The starting design was a 90-residue helical minibinder that lay with its second and third helices against an ASCH domain-containing protein. All structures and outcomes described here were computed, and none was measured in an experiment.

Target sequence, possibly one domain of the full protein: MQELKLAEDIFDALEKGKTTTIRKGRRDIKLGNLLFESLETNRKEVVSVLNIHYCKLSNVYDGDLKNDGFKDHQDMWDQMKRFYPDLTLDDEVTTIKFVRNV

Starting binder sequence: GYSMEELIEMKKILVEKFKELLKNADSPKFNENAKEVMRFMIKIAENDFDFSYLAFNFIEDFQRAKTRKEKVKLVERVVKQTKAVIKKEQ

Backbone model:
């Protein structure tokens, strides 16, 4: 089963309605089951990936970044730059859309 | 996987499942019944990239809706949207 690691606060965001995660690079994620694993604890959750989209960071749709949990493009930039210090607006990102509890 | 023709047939079946859900919208099992239909919709979406956009948006909206009335309107909308997809693909 394909896997993604999440920080613990991002795991908490799932409970608050997070339905999208945006990752730097062109990620090899497929439709179907995806296991989220905590970086810090033993938390795990299986979700159903329904859509995957690739675009430049600058072109991420407002709806997608908000479904990830970002307020706007500036917020997304500031937070993602912490994880990817060499990030640029021209970098390709993978937007992964998923549903829980179905 | 599924062939294009099989996916179109599955979408026709999905429309009928949504219509049946609407016929029984006053059931105390409405949400449980809706989950069964959504699981079928997900099966289609896992095999049909373009359809997956529609499936994601519907399921997200349905899960965020606070009333049965709102959920019924969402189901009515997705029936129309799914019929339009079928027509385009045929």
């Amino acid at each position: 089963m394909q896997e993604l690691k999440l920080a613990e606060d991002i795991f908490d965001a799932l409970e608050k309605g997070k339905t999208t995660t945006i990752r730097k690079g062109r990620r090899d994620i497929k439709l179907g089951n995806l296991l989220f694993e905590s970086l810090e604890t033993n938390r795990k959750e299986v979700v159903s990936v329904l859509n995957i989209h690739y675009c430049k960071l600058s072109n991420v749709y407002d709806g997608d970044l908000k479904n990830d949990g970002f307020k706007d493009h500036q917020d997304m930039w500031d937070q993602m730059k912490r994880f990817y210090p060499d990030l640029t607006l021209d970098d390709e990102v993978t937007t992964i859309k998923f549903v829980r509890n179905v | 996987g599924y062939s294009m023709e099989e996916l179109i047939e599955m979408k026709k079946i999905l429309v009928e499942k949504f219509k049946e859900l609407l016929k029984n919208a006053d059931s105390p099992k409405f949400n449980e019944n809706a989950k069964e239909v959504m699981r079928f919709m997900i099966k289609i979406a896992e095999n049909d990239f373009d359809f997956s956009y529609l499936a994601f948006n519907f399921i997200e909206d349905f899960q965020r809706a606070k009333t049965r009335k709102e959920k019924v309107k969402l189901v009515e909308r997705v029936v129309k949207q799914t019929k339009a997809v079928i027509k385009k693909e045929q």

On helix 3, binder F56 lay among target T19, L50, K97, F98 and V99, mostly strand residues, while binder Y53 and I59 rested on target N51 and V99, respectively. Hydrogen bonds joined binder S52 to target L50 and N51, binder E60 to target T19 and N67, and binder Q63 and R64 to the target backbone at R100 and G17. From helix 2, binder R39, I42 and E46 covered target V102, L50 and G32. Each trial altered the best design so far, called the template, and was compared with it.

## Trial 1: S52I/F56Y

The pair S52I/F56Y scored below the starting design. Binder S52 had hydrogen-bonded to target N51 and the L50 backbone, which an isoleucine side chain cannot do, while tyrosine added a hydroxyl to the ring at binder position 56. The variant could not be placed reliably, and the effects of the changes were not separable.

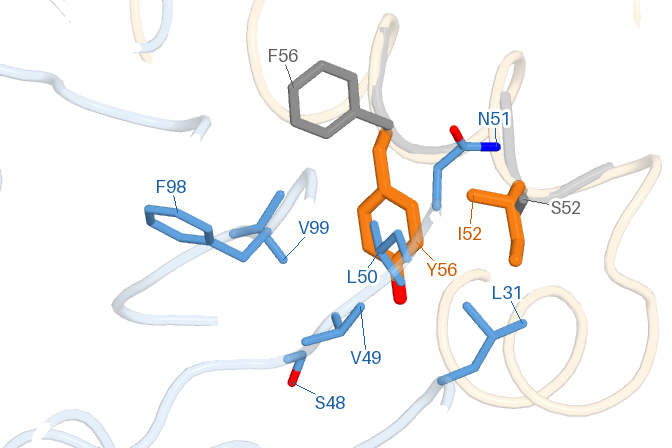
S52I/F56Y overlaid on the template pose near target L50, N51 and F98, with old side chains gray, new ones orange and target residues blue. The close-ups each come from a single predicted structure, whose polar contacts are dashed; the discussion ignores those that don't recur across predictions.

## Trial 2: Y53F/F56E

Y53F/F56E was computed to be unfavorable. The first change removed a hydroxyl near target N51, and the second replaced the ring against target L50, F98 and V99 with a carboxylate. No dependable complex emerged. Burying a charge was a plausible cost, although neither change was tested alone.

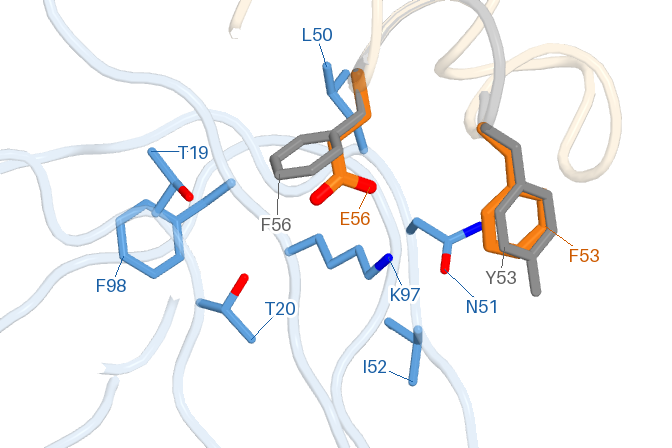
Y53F/F56E overlaid on the template pose beside target T19, L50, N51 and K97.

## Trial 3: Q63W

The change Q63W was expected to hurt binding. Binder Q63 had hydrogen-bonded to the backbone of target R100, in a loop. A bulky, rigid indole probably could not reproduce that bond, though its position remained uncertain.

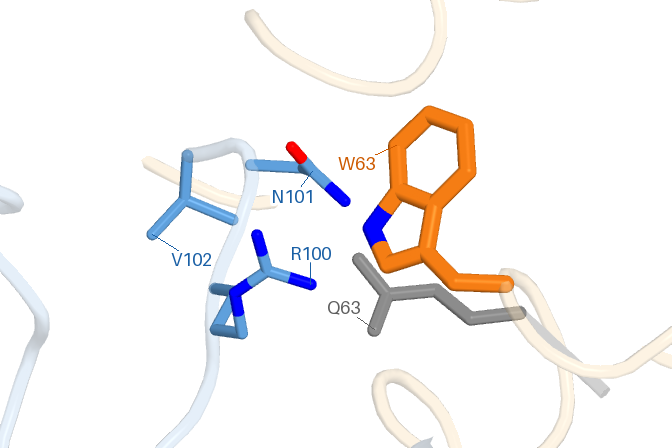
Q63W beside target R100, N101 and V102.

## Trial 4: I42N

With I42N, the design scored below the template. Isoleucine had lain against target L50 and V102, and the variant had no well-defined placement. Those aliphatic side chains offer an amide no hydrogen-bond partner, which may explain the loss.

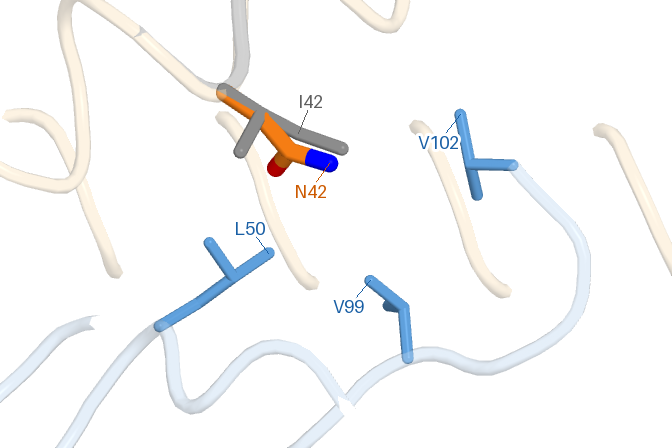
I42N overlaid on the template pose near target L50, V99 and V102.

## Trial 5: K35L

K35L, on helix 2, was computed to be unfavorable. The lysine had only grazed target N101 and V102, yet the leucine variant could not be positioned with confidence. So marginal a contact did not explain the result.

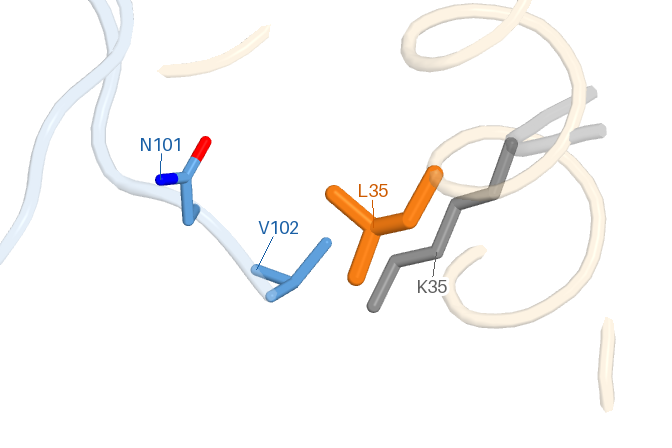
K35L beside target N101 and V102.

## Trial 6: Q63V

The Q63V variant scored below the template and yielded no reliable complex. Valine has no side-chain group that could keep the hydrogen bond to the target R100 backbone. Since a large and a small replacement had both lost ground, the site appeared to favor the reach and polar tip of glutamine.

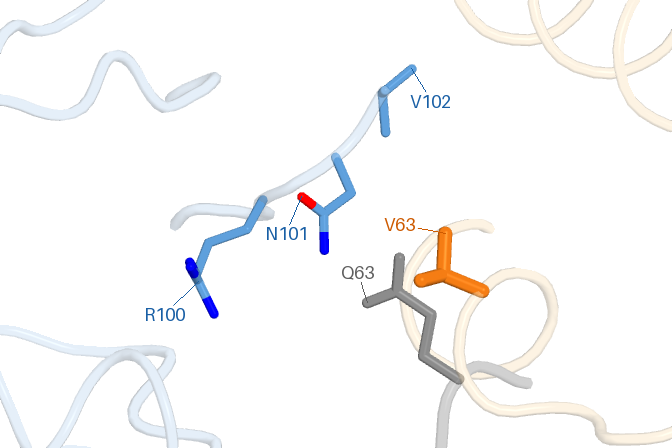
Q63V beside target R100, N101 and V102.

## Trial 7: F56Y/A84E

Together, F56Y/A84E were expected to hurt. Binder F56 had sat against the target strands, whereas binder A84, on helix 4, had no lasting contact with the target. The new contacts were uncertain, so the cost could have come from the added hydroxyl, an effect of glutamate on the binder's fold, or both.

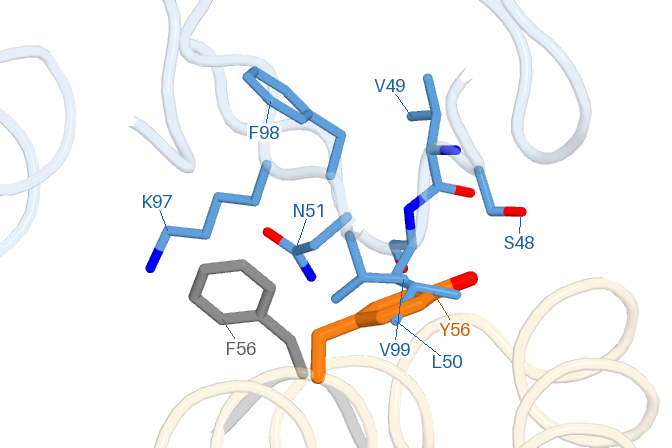
F56Y overlaid on the template pose among target L50, K97, F98 and V99.

## Trial 8: E46H/S52N

E46H/S52N scored below the template, which was still the starting design. Binder E46 had rested on target G32, and binder S52 had bonded to target L50 and N51. Asparagine is polar but may have been too long for the serine's geometry. With paired changes and no trustworthy placement, that remained conjecture.

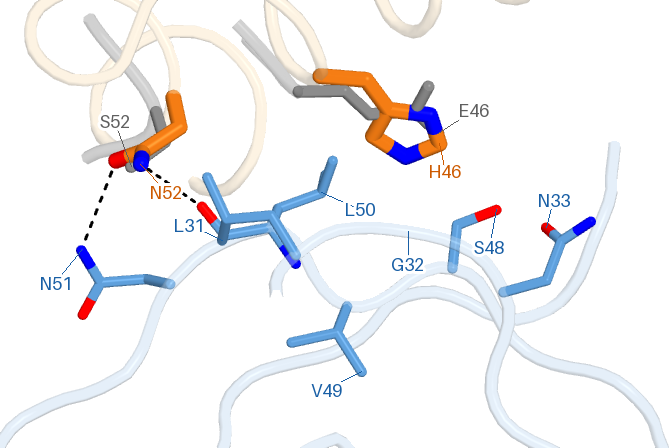
E46H/S52N near target G32, L50 and N51.

## Trial 9: E46F

E46F was computed to be strongly favorable and was carried forward. Where glutamate had touched only target G32, phenylalanine also reached target S48 and L50. Binder F49 and S52 gained contact with target L31, although the serine lost its hydrogen bond to target N51. Glycine leaves the backbone exposed, and a flat, nonpolar ring probably covered that surface and the nearby leucine better than a carboxylate had.

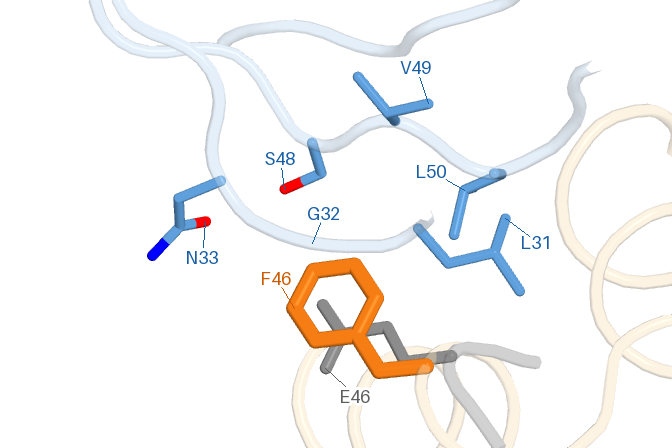
E46F beside target L31, G32, S48 and L50.

## Trial 10: I42F/F46I

The exchange I42F/F46I scored far below the new template. Binder I42 had been lying against target S48 and V102, and binder F46 against target G32, S48 and L50. The variant had the same composition but no settled position on the target, suggesting that side-chain shape at each site mattered beyond overall hydrophobicity.

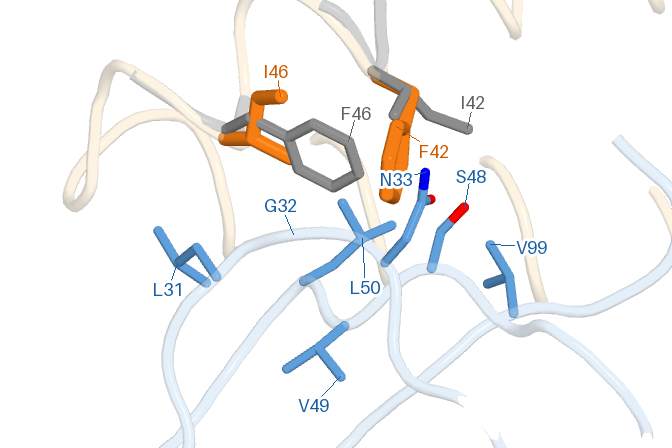
I42F/F46I overlaid on the template pose near target G32, S48 and L50.

## Trial 11: I59M

I59M was expected to hurt considerably. Methionine kept the contact with target V99, and binder E60 regained a hydrogen bond to target N67, but binder Q63 lost its bond to the target R100 backbone. The longer side chain may have displaced this end of helix 3 relative to the target loop.

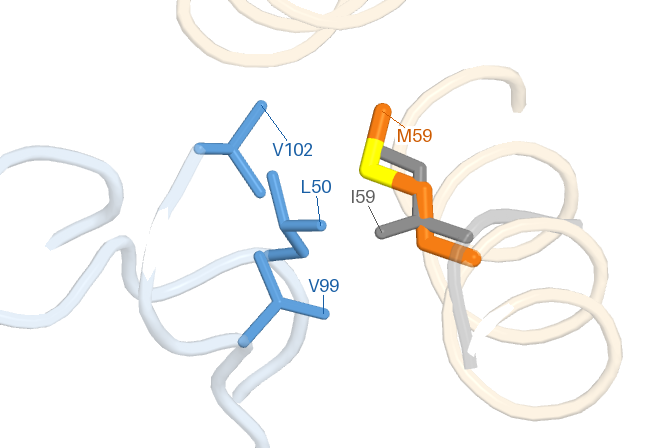
I59M beside target L50, V99 and V102.

## Trial 12: S52M

The single change S52M was computed to be highly unfavorable. Serine had fitted against target L31 and L50 while hydrogen-bonding to the backbone of the latter. Methionine needs more room and lacks the hydroxyl, and either property could account for the absence of a credible bound arrangement.

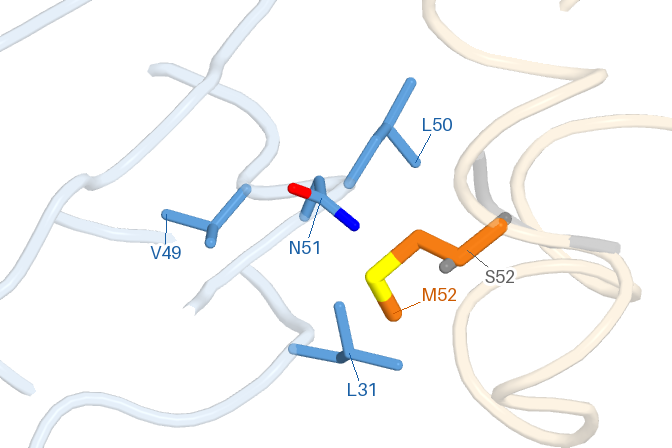
S52M overlaid on the template pose near target L31, L50 and N51.

## Trial 13: F46H/Y53A

With F46H/Y53A, the design scored far below the template. Histidine retained target G32 but lost S48 and L50, and alanine only brushed target L50 and N51, where tyrosine had leaned on N51. Packing thinned at both binder positions, so either change could have contributed.

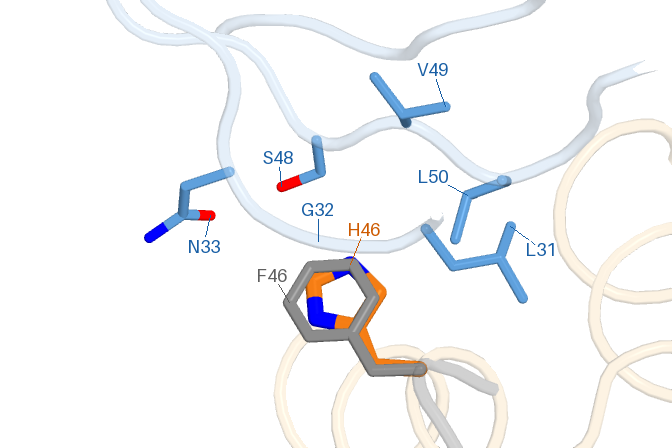
F46H beside target G32, S48 and L50.

## Trial 14: I42M/F46M

I42M/F46M was expected to hurt substantially. The original binder residues had together covered target G32, S48, L50 and V102, whereas the methionines could not be located reliably. Flexible chains may have been poor substitutes for a branched side chain and a rigid ring, despite being nonpolar.

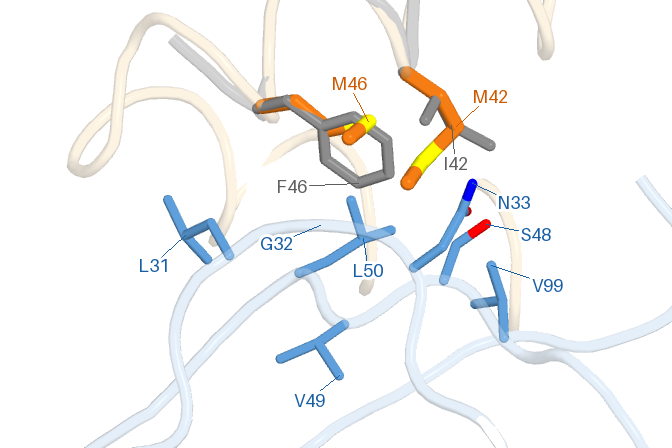
I42M/F46M overlaid on the template pose near target G32, S48 and L50.

## Trial 15: Y53L/F56Y

Y53L/F56Y scored above the template, and both changes joined E46F. Leucine preserved the contact with target N51. Binder Y56 kept the packing of phenylalanine and added hydrogen bonds to target T19, T20 and N67, plausibly satisfying the polar rim of a nonpolar patch. However, F56Y had also appeared in the unfavorable trials 1 and 7, with other partners and without E46F. It was never tested alone, so the gain belonged to the pair.

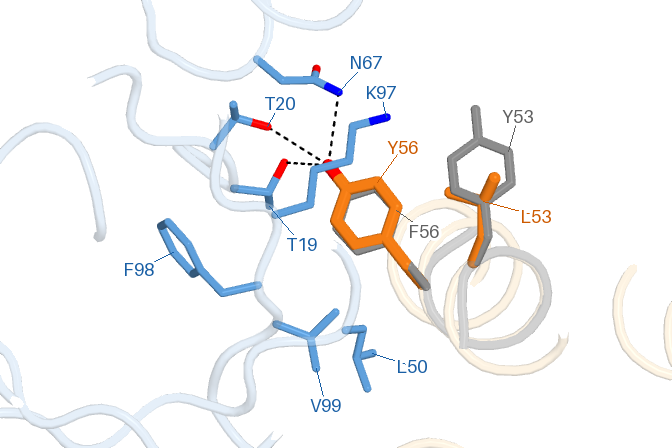
Y53L/F56Y with target T19, T20, L50, N67 and F98.

## Trial 16: E60V

E60V was computed to be favorable and was retained. Glutamate had hydrogen-bonded to target T19 and N67, whereas valine simply rested against T19. Binder Y56 also lost its bond to target T20. The contacts alone did not explain the gain, but the glutamate's bonds may not have repaid the cost of partly removing a charge from water.

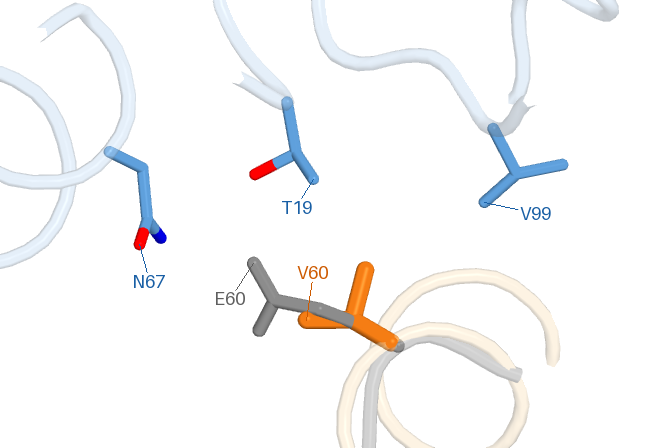
E60V beside target T19, N67 and V99.

## The final design and the target's preferences

The best design carried E46F/Y53L/F56Y/E60V and scored far above the start, with a confidently predicted interface.

Final binder sequence: GYSMEELIEMKKILVEKFKELLKNADSPKFNENAKEVMRFMIKIAFNDFDFSLLAYNFIVDFQRAKTRKEKVKLVERVVKQTKAVIKKEQ

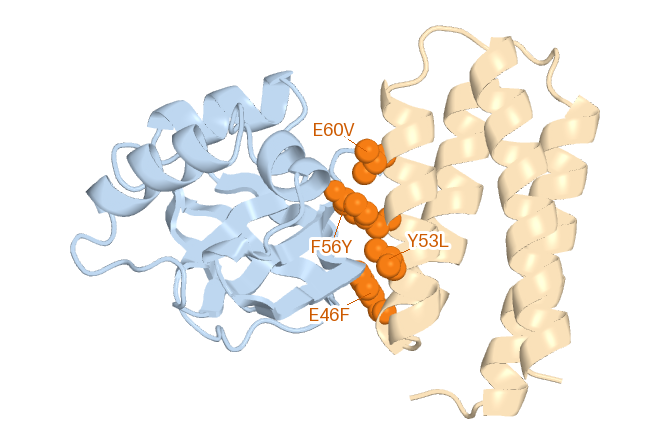
The whole final complex, with the target pale blue, the binder pale orange and side chains that differ from the start as orange spheres.

On binder helix 2, the predictions favored phenylalanine at position 46, spanning target G32, S48 and L50, and this was the only large gain traced to a single change. Beside it they favored isoleucine at 42, against target S48, L50 and V102. Binder K35 and R39 bonded to the target backbone at N101 and V102 in the final model.

On helix 3, they favored a small hydroxyl-bearing serine at 52 for the target L50 backbone, and an aromatic ring at 56 against target L50, K97, F98 and V99. In the final model that ring was a tyrosine bonded to target T19, accompanied by binder L53 on target N51. Branched nonpolar side chains suited binder positions 59 and 60, over target V99 and T19, and glutamine at 63 reached the target R100 backbone. Binder F49, on target L31, and binder R64, bonded to target G17 and N67, were never varied.

The predictions disfavored added bulk at binder position 52, a polar residue at 42, methionine at 59 and nonpolar replacements for K35 or Q63. Less directly, paired changes argued against a charge at 56 or giving up the phenylalanine at 46. Overall, they favored closely fitted nonpolar side chains over the target strands, bordered by polar residues that bond to the target backbone.